The target is the UspA domain-containing protein from Ostreidae.

Target sequence: MSEGGRRIAIGIDESDFAEQAFNYYADNMKKDDDYVILIHTPERYNVMDANLGTPVKRATVLQEILEEVKVKVRKLEEKYKKKMEEKGLKAGKFVTRRGDPGEAIVHVAEKESCDLIITGSRGMGMIRRTILGSVSDYVLHHAHCPVLICKHEGYKK

Starting minibinder: SNEDDDDLNLDEMFKNILKLIFELLKAKTKSKLKALVKEIMGKIKNFLKSAVKVYKKTGNKAVLIDVGFEALEATRMVSKIVKAKQ

Predicted complex (target, then binder):
């Protein structure tokens, strides 16, 4: 019986960057006894209207945002559950955190004693920087273990 | 381990605060209005305290920012509702 498989932390979101990072790991680096921790920090208030008028309208909008986040998280979880199965990765879990994605990835990876952290070069639907995103930068500087940052493959095949 | 418990608790706390704000909108008597305001403000205080606990446990400062925004919005809504019922 194999003892002590690796524990792999992967930062995910709805972006193609996250999906490319996951696919790279699954296609090129996985081992049979890996345990994969998928870490997601939903964006909640990226477009906050300062002038929503009445308290009824404001409370309603906030309720809708919370529900939309819940639905998006469920869909993402189901997407990656399916991707795990398709890649033959049967051992793992999906973790959702509030707050900052970089801090969440580092914290969860440390708590779970992860041996490797994987992120895309950009995450969280972030804007058109062609350089290291704020999440990847934070993870690189604070991680307790090796970090793989998967670059965007805009030119491949 | 319950990696989601702290964050799930914060989401539930804010959801409950919003629910009470809707009850505040329906309040017809001064007595009920005062009771709901007291209850809502108490829950906002506990919401902030819980966010501090999460921050101390995880080091995640953005939790304080997010919860601070939510608490401010809730307080602002309460204030507007009370003023409108004067």
């Amino acid at each position: 019986m194999s003892e002590g498989g690796r524990r792999i932390a992967i930062g995910i979101d709805e972006s193609d960057f996250a999906e490319q990072a996951f696919n790279y790991y699954a296609d090129n680096m996985k081992k049979d006894d890996d345990y994969v921790i998928l870490i997601h920090t939903p964006e909640r208030y990226n477009v906050m209207d300062a002038n929503l008028g009445t308290p009824v309208k404001r409370a309603t909008v906030l309720q809708e945002i919370l529900e939309e986040v819940k639905v998006k998280v469920r869909k993402l979880e189901e997407k990656y559950k399916k991707k795990m199965e398709e890649k033959g990765l049967k051992a793992g879990k999906f973790v959702t955190r509030r707050g900052d994605p970089g801090e969440a990835i580092v914290h969860v990876a440390e708590k779970e004693s992860c041996d490797l952290i994987i992120t895309g070069s950009r995450g969280m639907g972030m804007i058109r920087r062609t350089i290291l995103g704020s999440v990847s930068d934070y993870v690189l500087h604070h991680a307790h273990c090796p970090v793989l940052i998967c670059k965007h493959e805009g030119y491949k095949k | 381990s319950n990696e989601d418990d702290d964050d799930l608790n914060l989401d539930e706390m804010f959801k409950n605060i919003l629910k009470l704000i809707f009850e505040l909108l329906k309040a017809k008597t001064k007595s009920k209005l005062k009771a709901l305001v007291k209850e809502i403000m108490g829950k906002i205080k506990n919401f902030l305290k819980s966010a501090v606990k999460v921050y101390k446990k995880t080091g995640n400062k953005a939790v304080l920012i997010d919860v601070g925004f939510e608490a401010l919005e809730a307080t602002r809504m309460v204030s507007k509702i009370v003023k409108a019922k004067q």

Nothing here is measured in a lab: every structure is computed, and each effect is judged from the modelled interface.

## Step 1: L25A/D66P

What happens when the binder takes L25A/D66P, in helices 1 and 3?

Prediction: Binding is weaker, and the binder has no reliable placement. L25 originally touches target V56, while D66 grazes target R98 and G99. Alanine may lose a hydrophobic contact and proline may distort the helix, but neither swap is tested alone.

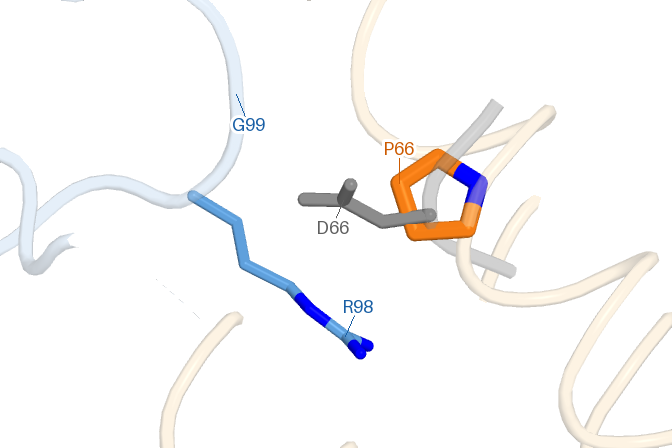
D66P beside target R98 and G99, with the old side chain gray, the new one orange and target residues blue. Dashes in these pictures mark polar contacts in a single prediction; only those that persist from model to model count as bonds in the text.

## Step 2: D11L

How does D11L, removing a charge from helix 1, affect the binder?

Prediction: The modelled interaction gets weaker, and the pose becomes uncertain. Binder D11 forms salt bridges with target R44 and R98, which leucine cannot make. The starting design seems to depend on them.

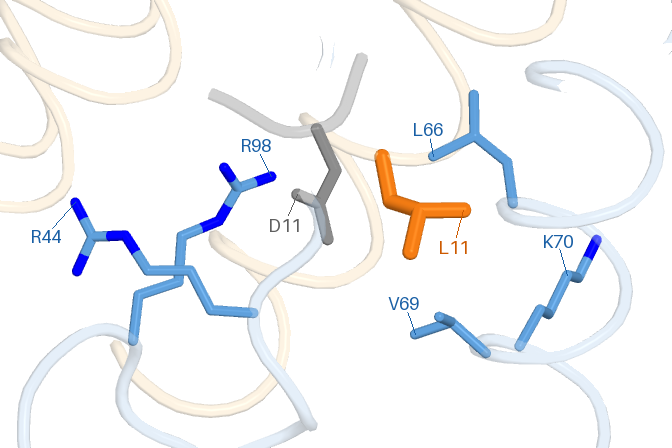
D11L among target R44, L66, V69, K70 and R98.

## Step 3: L10A/D11T

What about a polar side chain there and a smaller neighbor, L10A/D11T?

Prediction: This is a predicted loss, with no dependable pose. Binder L10 only brushes target R98, so the likelier cause is that neutral threonine cannot replace the salt bridges of D11.

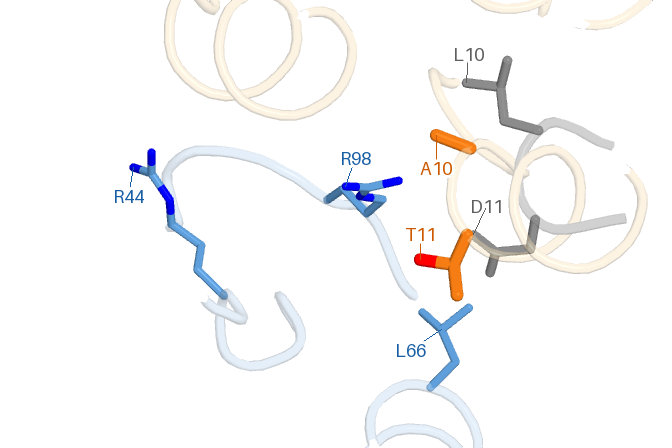
L10A/D11T near target R44, L66 and R98.

## Step 4: A62T/I81F

How does helix 3 respond to the larger side chains of A62T/I81F?

Prediction: The pair is predicted to diminish binding. Binder A62 lies against target G99, and binder I81 against target P55. Either spot may lack room, but the variant's placement is too uncertain to tell.

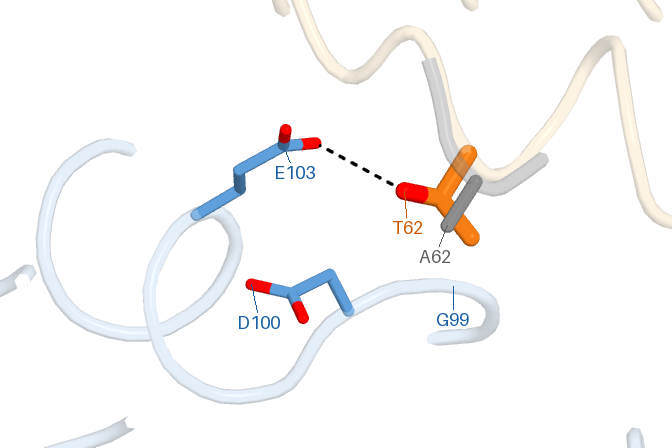
A62T beside target G99, D100 and E103.

## Step 5: D7F

What does an aromatic ring early in helix 1, D7F, do?

Prediction: Predicted binding is weaker, with no clear docking position. Binder D7 rests on target R98 and hydrogen-bonds to its backbone. The ring cannot form that bond, and in this design apparently gains too little in return.

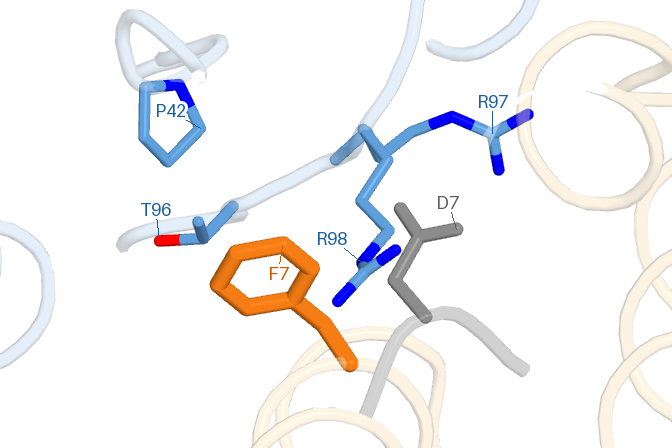
D7F with target P42, T96, R97 and R98.

## Step 6: S1A/F14V

What follows from S1A/F14V, at the binder's N-terminus and in helix 1?

Prediction: A large predicted loss follows, leaving the pose unresolved. S1 has no lasting target contact, whereas F14 nestles against L62 and L66 on a target helix. Valine is probably too short to cover this hydrophobic patch, though its effect is not isolated.

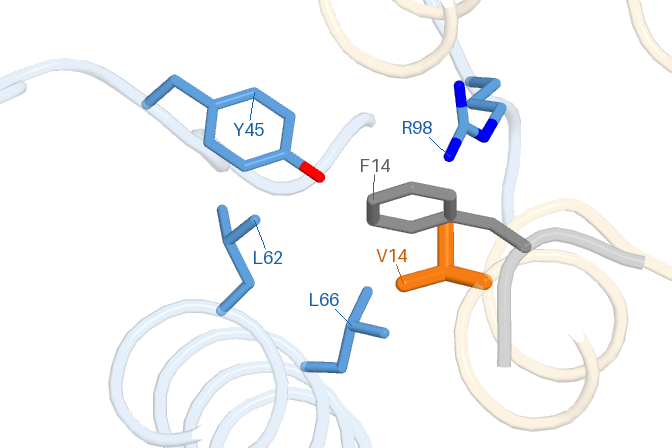
F14V, overlaid on the earlier pose, near target Y45, L62, L66 and R98.

## Step 7: F14P/K57N

And F14P/K57N, in helices 1 and 2?

Prediction: The modelled interaction gets far weaker, again without a trustworthy pose. Binder K57 does not steadily engage the target, so suspicion falls on F14P, which removes the ring from target L62 and L66 and may also kink helix 1.

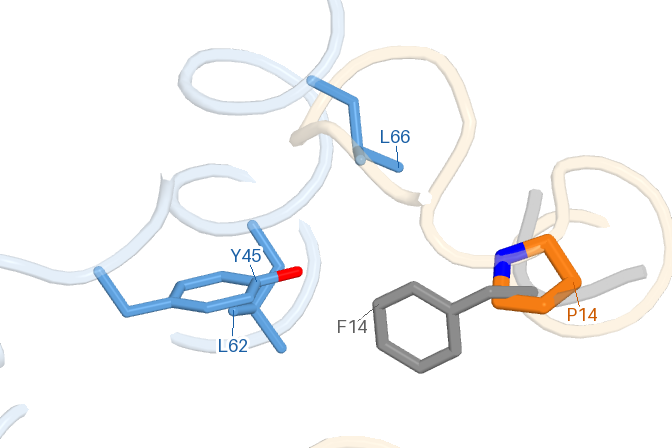
F14P, overlaid on the earlier pose, near target Y45, L62 and L66.

## Step 8: D4F/D11K

What if helix 1 trades two aspartates for a ring and a positive charge, D4F/D11K?

Prediction: The swaps are predicted to be damaging, and the binder's position is unclear. Binder D4 hydrogen-bonds to the backbone of target T96 and pairs with target R97. Phenylalanine forfeits those bonds, while lysine may be repelled by target R44 and R98. Either could contribute.

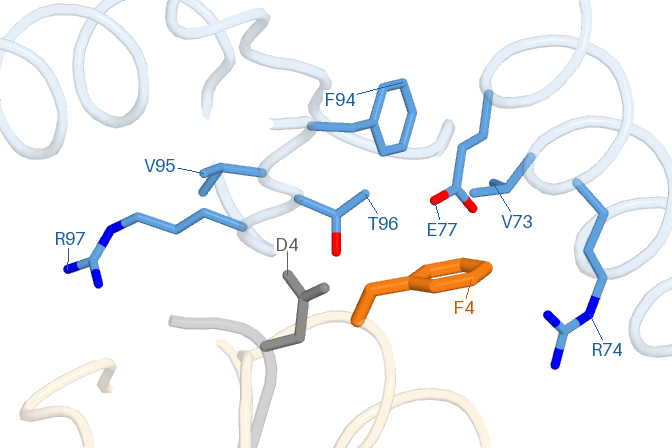
D4F near target E77, F94, T96 and R97.

## Step 9: E3D

Does shortening an acid in helix 1, E3D, matter?

Prediction: It is predicted to be tolerated with little change, so the start remains the best design so far. Binder E3 leans on target R97 but sits near the like charge of target E112. D3 only skims target R97 and K111, and binder D4 loses its packing against target T96. These lost contacts seem to count for little.

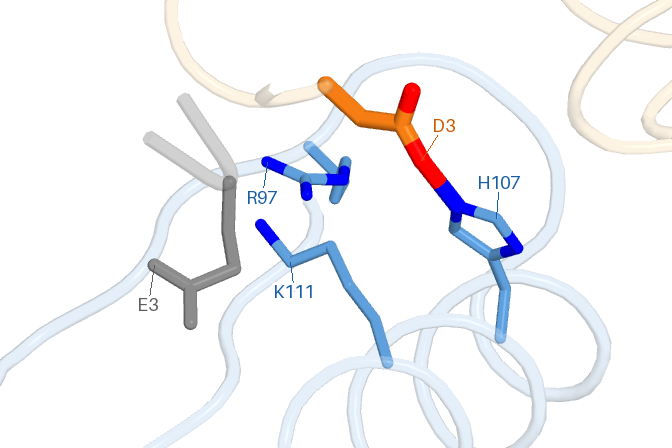
E3D near target R97, H107 and K111, with the old binder overlaid on the new pose.

## Step 10: K80E

What comes of reversing a charge near the end of helix 3, K80E?

Prediction: This is a large predicted gain, and the variant becomes the best design so far. Like the lysine, E80 touches target P55, but it adds a salt bridge to target R58, already a partner of binder E73. Offering this arginine an acid instead of a positive charge plausibly explains the gain. Elsewhere, binder N60 picks up target G99 and D100, and binder E73 reaches target V47.

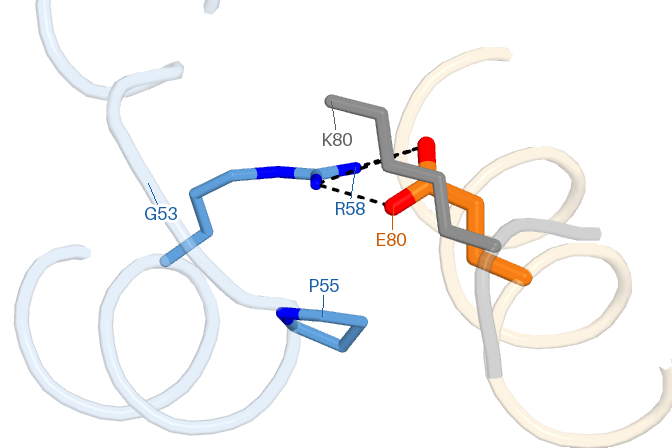
K80E beside target G53, P55 and R58.

## Step 11: D7F with E80

With E80 carried forward, how does D7F fare?

Prediction: Predicted binding is about unchanged, and the swap is not kept. F7 gives up the hydrogen bond to the backbone of target R98 but lies along target R97 and R98, while binder E3 gains a salt bridge to R97. The firmer hold at helix 3 may cushion a swap that is costly in step 5.

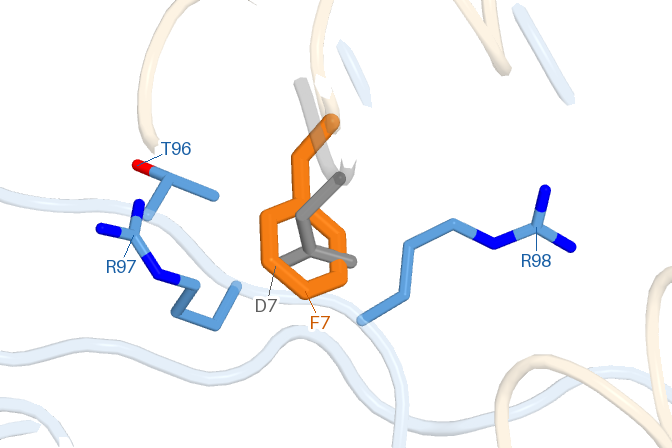
D7F beside target T96, R97 and R98.

## Step 12: N60D/F69E

What about adding acids to the loop before helix 3 and to the helix itself, N60D/F69E?

Prediction: The pair is predicted to be neutral and is left behind. D60 retains the asparagine's contacts with target G99, D100 and E103, despite bringing a like charge near E103. Binder E69 meets target M48, as F69 does. The preserved contacts may explain the tolerance.

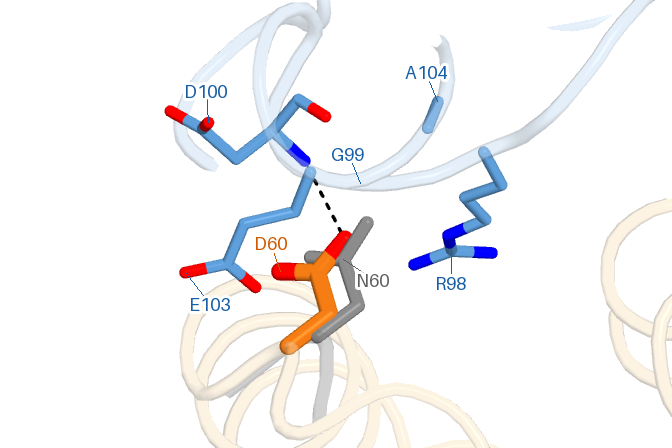
N60D among target R98, G99, D100, E103 and A104.

## Step 13: D7F/D11L

What happens when the E80 design takes D7F/D11L together?

Prediction: The combination is predicted to boost binding and becomes the best design so far. The aspartates' hydrogen bond and salt bridge to target R98 disappear. Instead, F7 settles among target P42, V69, V73, T96 and R98, and L11 meets target L66, V69 and K70.

Helix 1 seems to exchange polar bonds for a continuous hydrophobic contact. Since D7F alone is neutral in step 11, D11L helps in this setting, unlike in step 2. A swap's value can depend on what accompanies it.

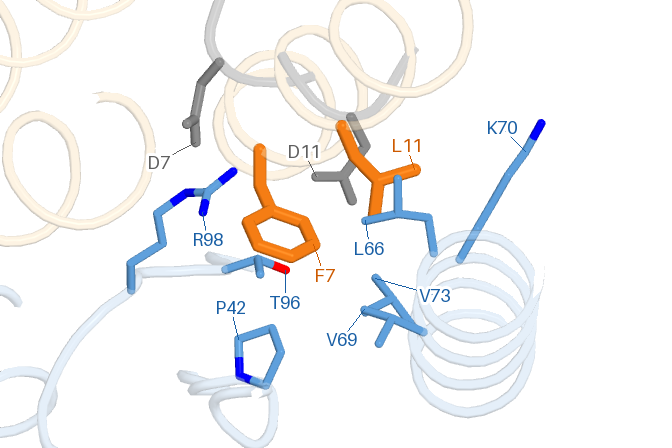
D7F/D11L near target P42, L66, V69, K70, V73 and R98, with the old binder overlaid on the new pose.

## Step 14: D4T/F22V

How do two widely spaced swaps in helix 1, D4T/F22V, play out?

Prediction: The modelled interaction gets stronger, and both swaps join the best design so far. Binder D4 now sits near the like charge of target E77. T4 removes that pairing, keeps the hydrogen bonds to target T96 and adds one to the backbone of target F94. Binder F22 lies against target A59, T60 and Q63, whereas V22 touches target V56. Relief of repulsion is a plausible cause, but the credit cannot be divided.

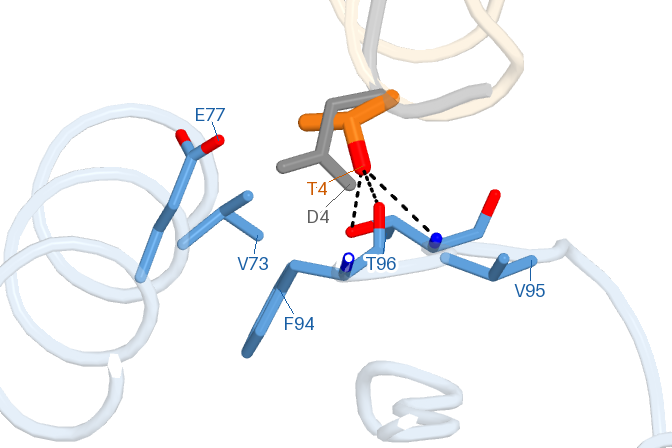
D4T near target V73, E77, F94, V95 and T96.

## Step 15: E3W/F7L

What if helix 1 gains one aromatic side chain and loses another, through E3W/F7L?

Prediction: Predicted binding is weaker, so neither swap stays. W3 spreads onto target V108 and K111 but gives up the salt bridge to target R97. L7 keeps target P42, T96 and R98 while losing V69 and R97, and binder L11 parts from target Y45. The smaller side chain at 7, the missing charge at 3 or both may be responsible.

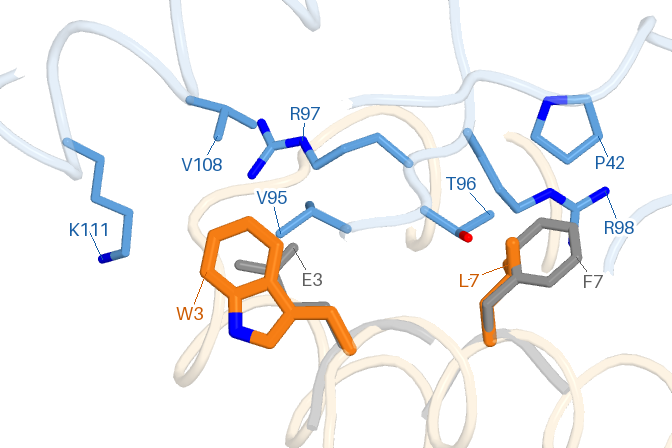
E3W/F7L near target P42, V95, R97, R98, V108 and K111.

## Step 16: V63R

How does an arginine early in helix 3, V63R, affect things?

Prediction: The modelled interaction holds roughly steady, and V63 is retained. R63 still touches target R98 and also reaches G99, while binder A62 and D66 lose their packing against R98. New contacts, including a backbone hydrogen bond from binder G59 to target R97, may offset those losses and the closeness of like charges.

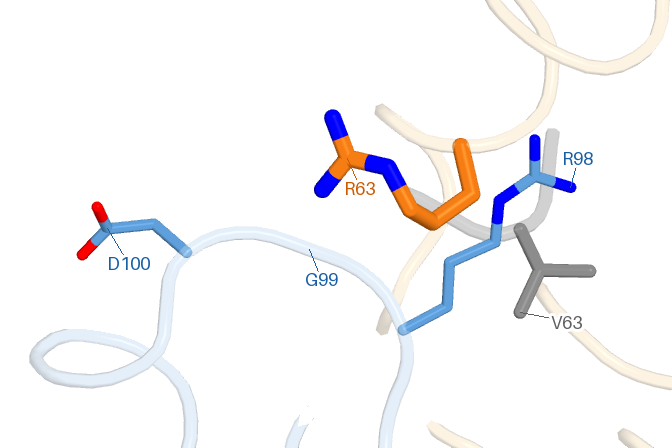
V63R beside target R98, G99 and D100.

## Step 17: F14S/L18K

What results from making the middle of helix 1 more polar, with F14S/L18K?

Prediction: The pair is predicted to be highly damaging and is dropped. Binder F14 covers target V47 and L66, but S14 scarcely reaches L66. K18 keeps the leucine's contacts with target A59, L62 and Q63, yet brings a charge to a largely nonpolar surface. Losing the ring fits steps 6 and 7, although lysine may share the blame.

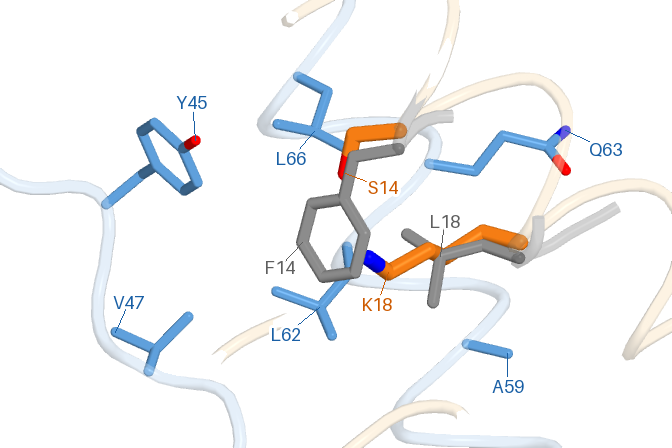
F14S/L18K near target Y45, V47, A59, L62, Q63 and L66.

## The overall best design

The best variant carries D4T/D7F/D11L/F22V/K80E. Its predicted binding is far stronger than that of the start, and its interface is modelled with confidence.

Final sequence: SNETDDFLNLLEMFKNILKLIVELLKAKTKSKLKALVKEIMGKIKNFLKSAVKVYKKTGNKAVLIDVGFEALEATRMVSEIVKAKQ

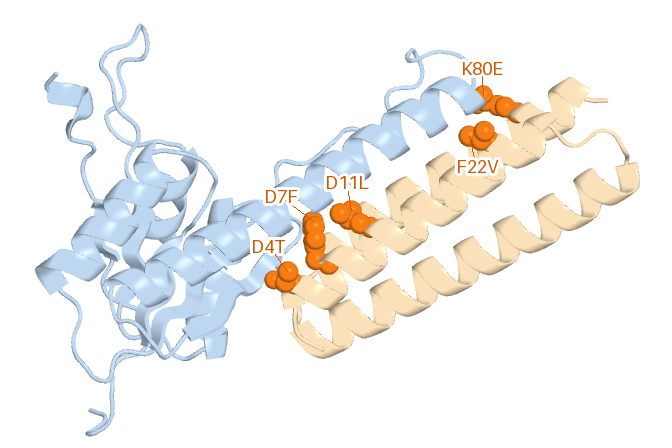
The whole final complex, with the target pale blue, the binder pale orange and side chains that differ from the start as orange spheres.

## What this target wants

The predictions favor a hydrophobic face on binder helix 1: F7 against target P42 and V69, L11 against target Y45 and V69, F14 against target V47 and L66, and L18 against target A59 and L62. At binder position 4, a neutral hydrogen-bonding side chain appears to suit the target strand at F94 and T96.

They also favor acids facing the target's arginines. The clearest case is binder E80, which joins E73 at target R58. Binder E3, D66 and E70 pair with target R97, R44 and R98, respectively. Binder positions 60, 63 and 69 tolerate the swaps tried.

Above all, the predictions argue against replacing binder F14: every large loss includes such a swap, though always with a second one. More tentatively, they disfavor helix prolines, a charge at binder position 18 and extra bulk at 62 or 81. Removing the binder's D11 salt bridges is favored only with F7 and E80 present, where hydrophobic contacts can take over.